Designing a nanobody against a DUF4258 domain-containing protein

The target is a DUF4258 domain-containing protein from the Microgenomates group, and the sequence used may be just one domain of it.

Target sequence: MKIIYTKHAEEKLGTKEAKKFRITKSKIEIITKKPITQENLATGLVRAFGLVDEFRSLCIVYKKENGKIKIITFFPAEKGRYENKILS

The site combines a largely hydrophobic strand surface with neighboring helices rich in charged side chains. The binder is a nanobody, numbered sequentially along its chain rather than by an antibody scheme.

Starting nanobody: QVQLVESGGGLVQAGDSLRLACAASGITSSIKAMGWFRQAPGKEREYIARISRSGDSTYYADSVKGRYTISRDNAKNTAYLQMNSLKPEDTANYYCAAMDLDIAKLTKLPFGYWGQGTQVTVSS

The predicted pose of the binder on its target:
Amino acid sequence: MKIIYTKHAEEKLGTKEAKKFRITKSKIEIITKKPITQENLATGLVRAFGLVDEFRSLCIVYKKENGKIKIITFFPAEKGRYENKILS
Amino acid sequence: QVQLVESGGGLVQAGDSLRLACAASGITSSIKAMGWFRQAPGKEREYIARISRSGDSTYYADSVKGRYTISRDNAKNTAYLQMNSLKPEDTANYYCAAMDLDIAKLTKLPFGYWGQGTQVTVSS
């Protein structure tokens, strides 16, 4: 299934936050395909959680639409900081 | 990075009012929607209110509708929760949350920034 990015997600990848947490398209796509956990939020809308590395986590919000996965946004954090809050 | 800090919690009597604030700092230009959740001891976290970036779109859970009002001051990067006619069952830790998008068709947004919470205790 092909992964595409919204303009918002593309712009967020260029931010200091994304760079600080070493967020790349490769990491986003790995986690989207094999999340630790995920939650269906609405028709086609999914929130997926995974690890960037030993110390950093990533929550991804994407939508399944027209046979594609569209990355809408993502939220990096130190591992453990927001997991229980993000995933509920 | 965005940081959210709640304030204004405390101990009050049933029937009292209380105003919570959630001050955002860091890369605040990325903040669009803001919301409030609460969690009582031994209970699941409850989504209670949300406000869009512009303030034009709001949501309230049935449990607080008519008693709570969410507002925001974008110049101060702060959201407020005015809580009136408080009841003992409103006792909870109150959490601010924020989202980097407004998604008009969703009632509960997938909030990604969270505060540490402020305690509200309402005695009978």

All structures and binding effects described here are predicted, and none is measured.

At the start, the binder's CDR3 loop lies against the target's H8, K12, L41, L45, V61, T73 and F75, while its framework meets the target's C-terminal region around K85. Each variant is built on and compared with the template, the best design up to that point.

What does D100F/L101Q do in CDR3? It scores far below the starting design, with no reliable pose. The binder's D100 forms a salt bridge with the target's K12 and hydrogen bonds with H8 and T73, which phenylalanine's side chain cannot do. Glutamine also makes position 101, which rests on the target's H8, more polar. Either edit could be responsible.

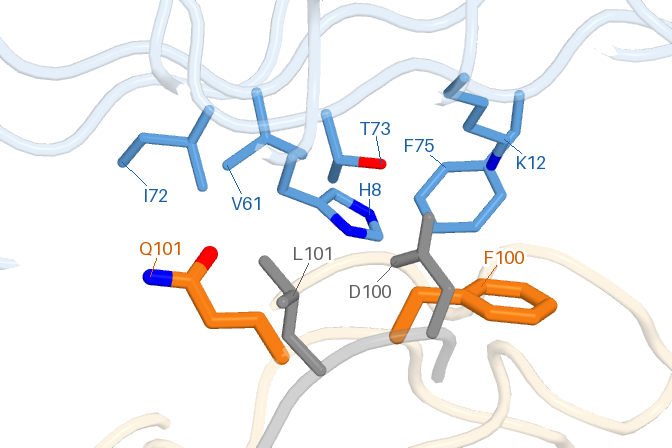
D100F/L101Q laid onto the template's pose near target H8, K12 and T73, with old side chains gray, new ones orange and target residues blue. These views use one predicted model apiece and draw its polar contacts as dashes; a bond that most other predictions lack is treated as absent in the text.

How does L101M/P110L fare? Computed binding goes up, and this variant becomes the template. Where leucine met only the target's H8, the longer, flexible M101 also reaches I72 and T73. L110 keeps proline's contact with the target's V61 but gives up L41. Elsewhere, the binder's M99 and L106 lose contacts, while its CDR1 loop engages the target's K16 and E17. The gain may reflect this wider adjustment, and neither edit can be credited alone.

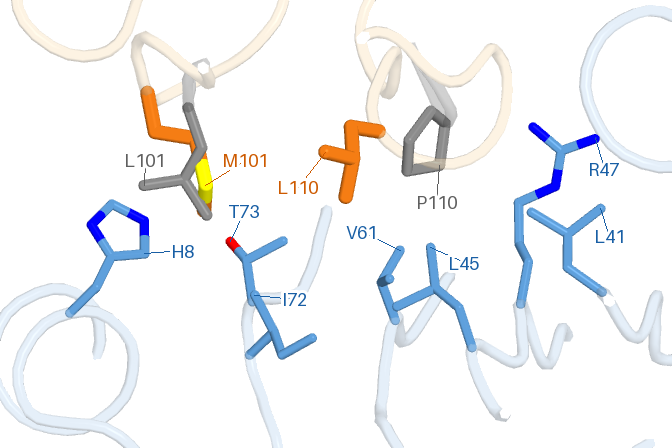
L101M/P110L with target H8, L41, V61, I72 and T73.

What happens with D100E/Y113M? The predicted loss is large, and the binder has no dependable placement. Glutamate keeps the charge at 100 but carries it one carbon farther out. Methionine lacks the hydroxyl and ring of the binder's Y113, which hydrogen bonds with the target's K12 and E17 and lies against F75. Both edits plausibly disturb the polar network around K12.

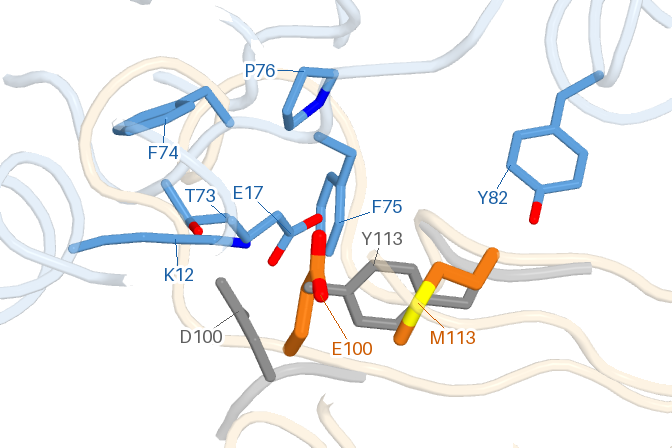
D100E/Y113M overlaid on the template's pose beside target K12, E17, T73 and F75.

And K108E/G112Q, also in CDR3? This variant scores far below the template and yields no convincing complex. The binder's K108 only grazes the target's E39 and R47, and G112 only brushes F75 and Y82, so lost contacts explain little. Glycine may permit a backbone shape or a close approach that glutamine does not.

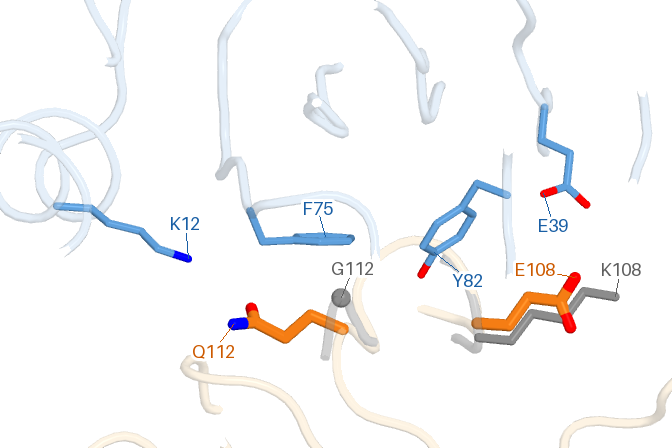
K108E/G112Q with target E39, F75 and Y82.

Where does D100E/L110Q land? Computed binding drops sharply, and the pose becomes uncertain. The longer acid may again fit poorly among the target's H8, K12 and T73. Meanwhile, glutamine puts a polar amide where the binder's leucine makes a hydrophobic contact with the target's V61.

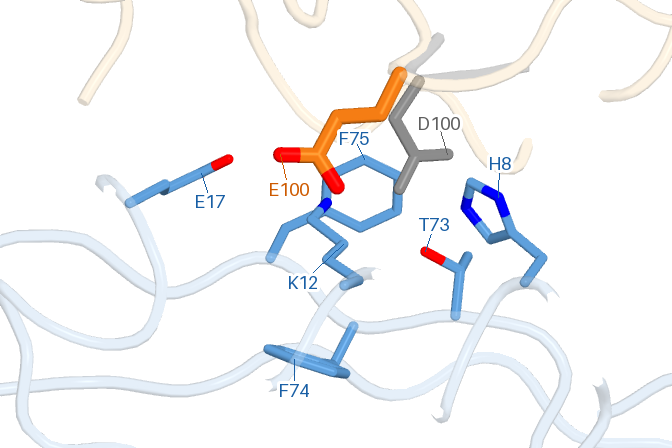
D100E, set on the template's pose, near target H8, K12 and T73.

What comes of I27V/Y113R? It brings a large predicted loss, with no settled binding mode. Valine shortens the CDR1 side chain that lies along the target's K16 and E17. Arginine at 113 could in principle pair with E17, but it brings positive charge near the target's K12 and removes the ring that meets F75.

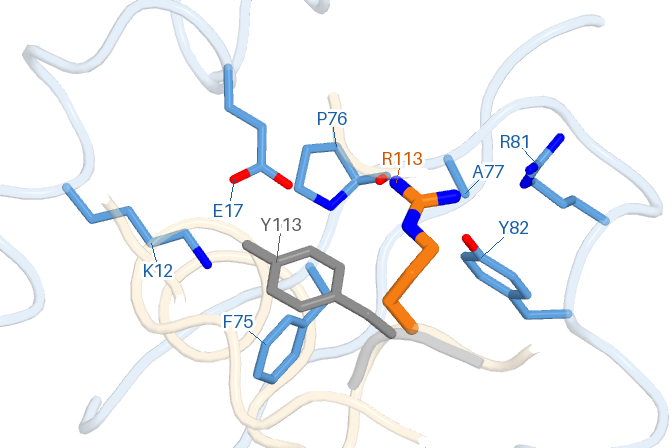
Y113R superimposed on the template's pose near target K12, E17 and F75.

How does L109E/G112K compare? It falls far below the template and cannot be placed with confidence. The binder's L109 lies across the target's E39, L41, L45 and R47. Glutamate there would face two leucines and another acid, a cost that R47 may not offset. Lysine also adds bulk and charge in place of the binder's G112.

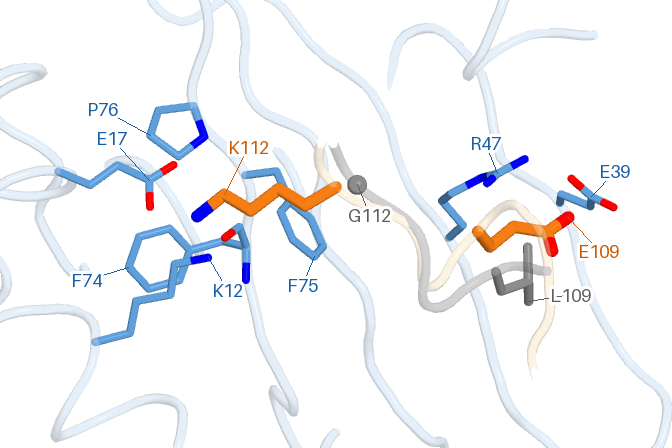
L109E/G112K laid onto the template's pose with target K12, E39, R47 and F75.

What is the effect of D100E/M101S? Computed binding goes down steeply, leaving no trustworthy pose. Serine is probably too short to reproduce methionine's packing on the target's H8, I72 and T73. D100E has now suffered alongside different partner edits, which suggests that charge alone is not enough at that position.

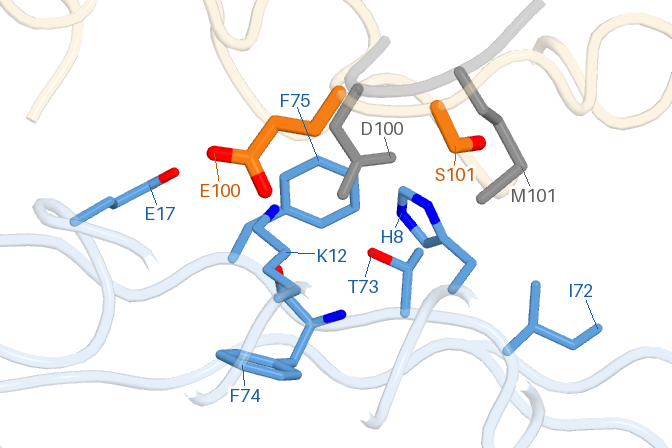
D100E/M101S overlaid on the template's pose near target H8, K12, I72 and T73.

What about F111D/G112S? The result is a large predicted loss and an unresolved pose. The binder's F111 makes only glancing contact with the target's R47, so the contacts offer little explanation. Its ring may support CDR3 from within, or even a small serine may be unwelcome at 112.

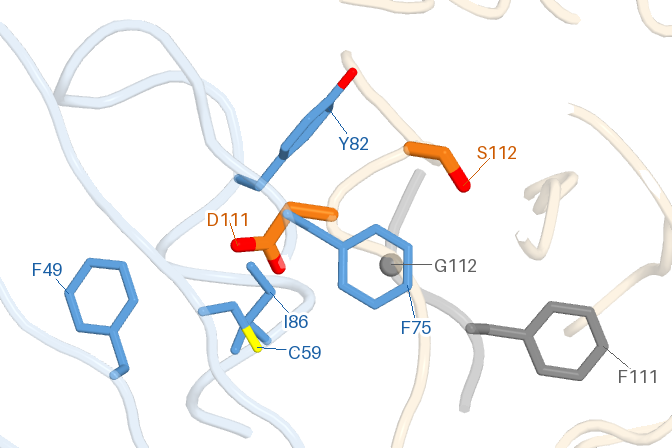
F111D/G112S set on the template's pose near target F49, F75 and Y82.

How does S30E/D100N turn out? It scores far below the template, without a credible arrangement of the two proteins. The binder's S30 hydrogen bonds with the target's E17, so glutamate there would bring two negative charges together. Asparagine keeps aspartate's size at 100 but cannot form the salt bridge with the target's K12.

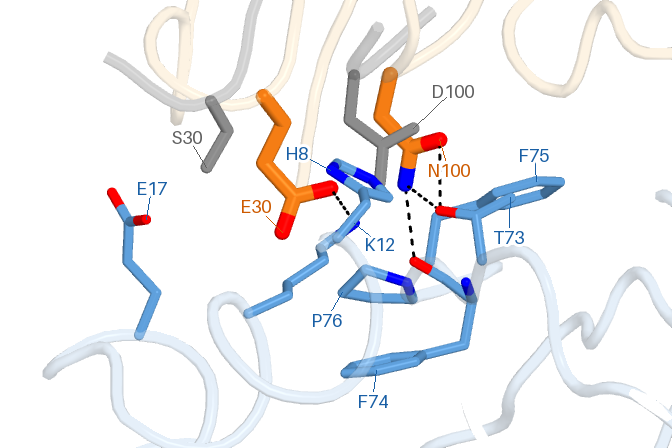
S30E/D100N with target H8, K12, E17 and T73.

What does I27Y/G112Q change? Computed binding falls a long way, and no clear pose emerges. Tyrosine is much bulkier than the isoleucine resting on the target's K16 and E17, and may crowd that helix. However, the binder's G112 is replaced again, so tyrosine cannot be singled out.

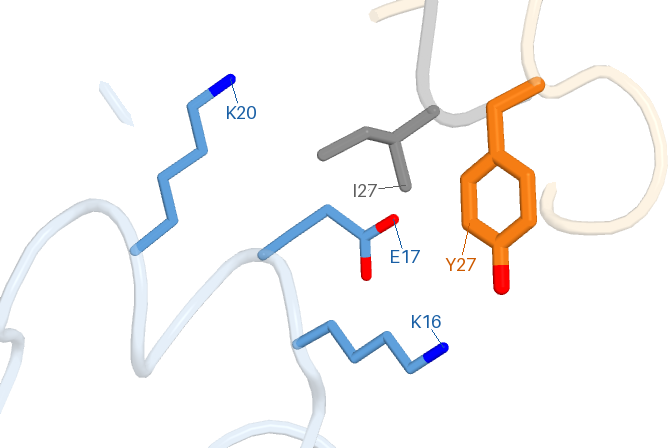
I27Y beside target K16, E17 and K20.

Where does K108E/L109A stand? It scores about level with the template, which is retained. E108 still skims the target's R47. A109 keeps contact with the target's L41 and L45, loses E39, and hydrogen bonds to R47 through its backbone. The binder's Q1 picks up the target's E78, while its R45 and M101 lose packing on K85 and I72, respectively. Since K108E is tolerated here, G112Q looks the likelier cause of the loss with K108E/G112Q.

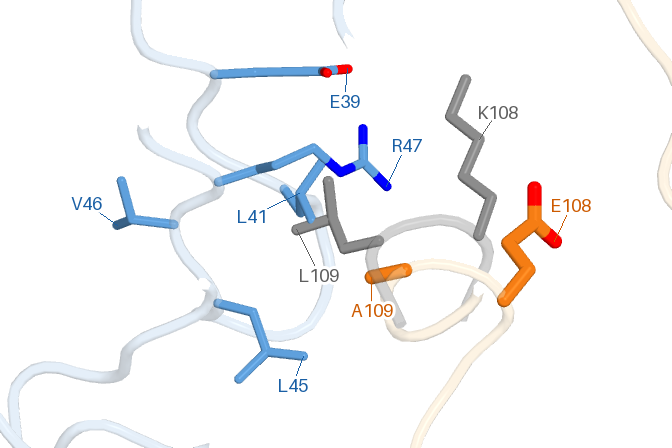
K108E/L109A with target E39, L41, L45 and R47.

What follows from I27L/S30G in CDR1? It brings a predicted gain and becomes the template. L27 lies against the target's K16 and E17 just as isoleucine did, while G30 gives up serine's hydrogen bond to E17 and makes no lasting contact. The contacts therefore do not explain the gain. Leucine's different branching or glycine's flexibility might let the loop settle more comfortably.

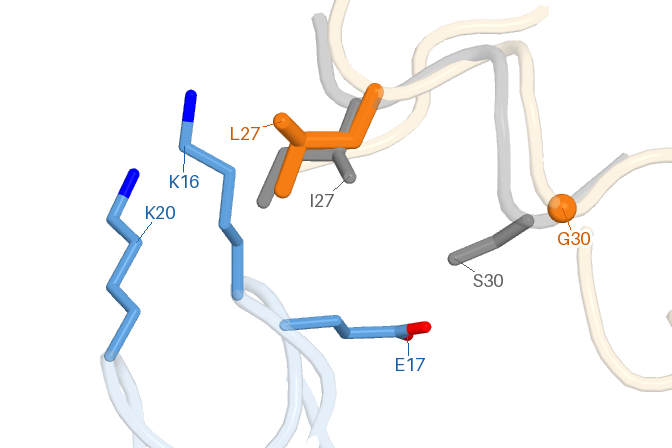
I27L/S30G next to target K16, E17 and K20.

How does D100N/L110T perform? It scores far below the new template, and its placement is unreliable. Asparagine again removes the charge that pairs with the target's K12. Threonine is shorter and more polar than leucine, so it probably covers the target's V61 less well.

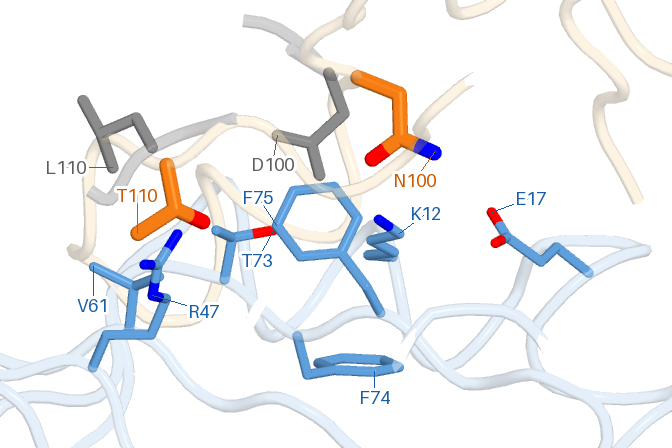
D100N/L110T superimposed on the template's pose near target K12, V61 and T73.

What do the conservative edits L110I/Y113F do? Computed binding goes far down, with no well-defined pose. Isoleucine stays hydrophobic but branches nearer the backbone, which could alter its fit against the target's V61. Phenylalanine keeps the ring at 113 but lacks the hydroxyl for bonding with the target's K12 and E17. That hydroxyl may matter, though the two effects are not separated.

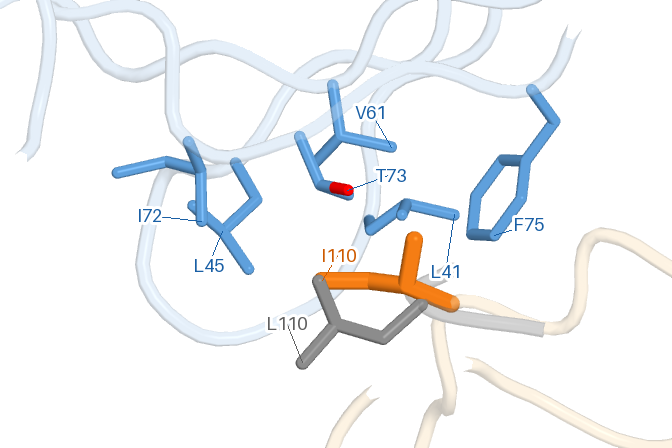
L110I with target L41, L45, V61 and F75.

And D100Q/Y113S? The predicted loss is again large, and the pose is in doubt. Glutamine is both neutral and longer than aspartate. Serine offers a hydroxyl at 113, but probably too close to the backbone to reach the target's K12 and E17, and it has no ring to lay on F75.

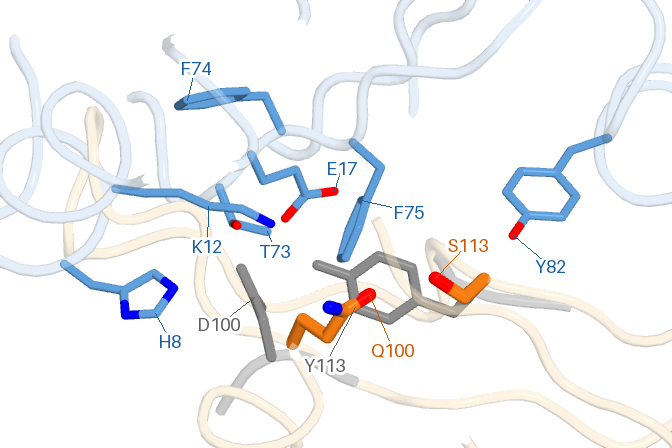
D100Q/Y113S laid onto the template's pose near target H8, K12, E17 and F75.

What results from L27M/Y113M? It scores far below the template and finds no firm position on the target. Methionine at 27 could plausibly still lie along the target's K16 and E17. Suspicion falls more on 113, since every variant that replaces this tyrosine suffers a large predicted loss.

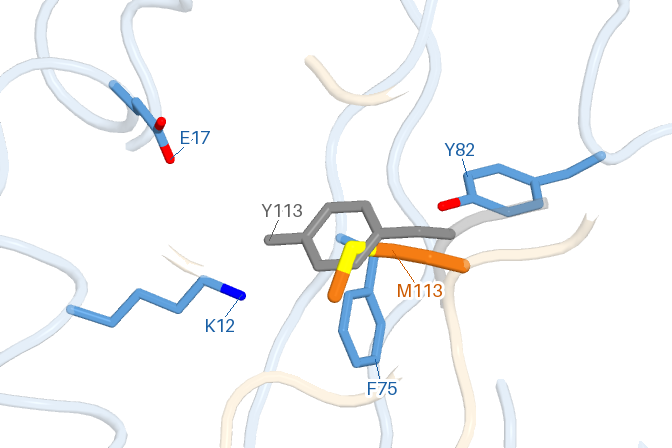
Y113M with target K12, E17, F75 and Y82.

The best design overall carries I27L/S30G/L101M/P110L. It scores far above the starting nanobody, and its predicted interface is moderately confident.

Final nanobody: QVQLVESGGGLVQAGDSLRLACAASGLTSGIKAMGWFRQAPGKEREYIARISRSGDSTYYADSVKGRYTISRDNAKNTAYLQMNSLKPEDTANYYCAAMDMDIAKLTKLLFGYWGQGTQVTVSS

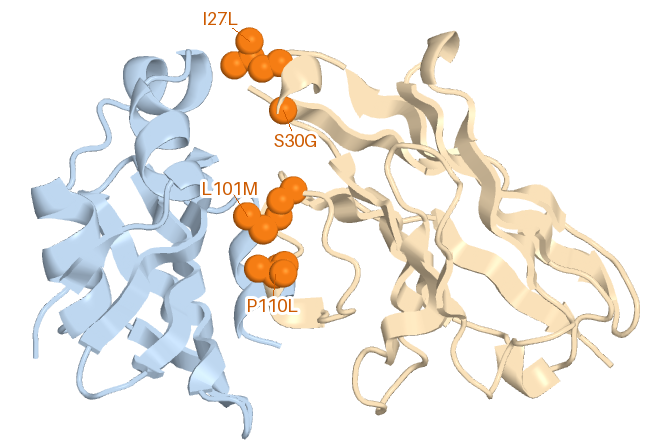
The whole final complex, with the target pale blue, the binder pale orange and side chains that differ from the start as orange spheres.

What does this target want from a binder? The predictions favor a short acid, D100, against the target's H8, K12 and T73, and a tyrosine, Y113, linking the target's K12 and E17 while covering F75. Around that polar center, they favor hydrophobic side chains: the binder's M101 on the target's I72, L110 on V61, L109 on L41 and L45, and L27 along K16 and E17. Alanine is tolerated at 109 alongside K108E, and glycine suits 30 alongside L27. The binder's framework residues R45, Y95 and W114 complete the interface around the target's K85, although R45 sits near the like charge of the target's R47.

The predictions argue against lengthening or neutralizing the binder's D100, replacing Y113, adding a side chain at G112, or putting polar groups at 101, 109 and 110. Because all edits come in pairs, these preferences are inferences, best supported at 100, 112 and 113, where losses recur with different partners.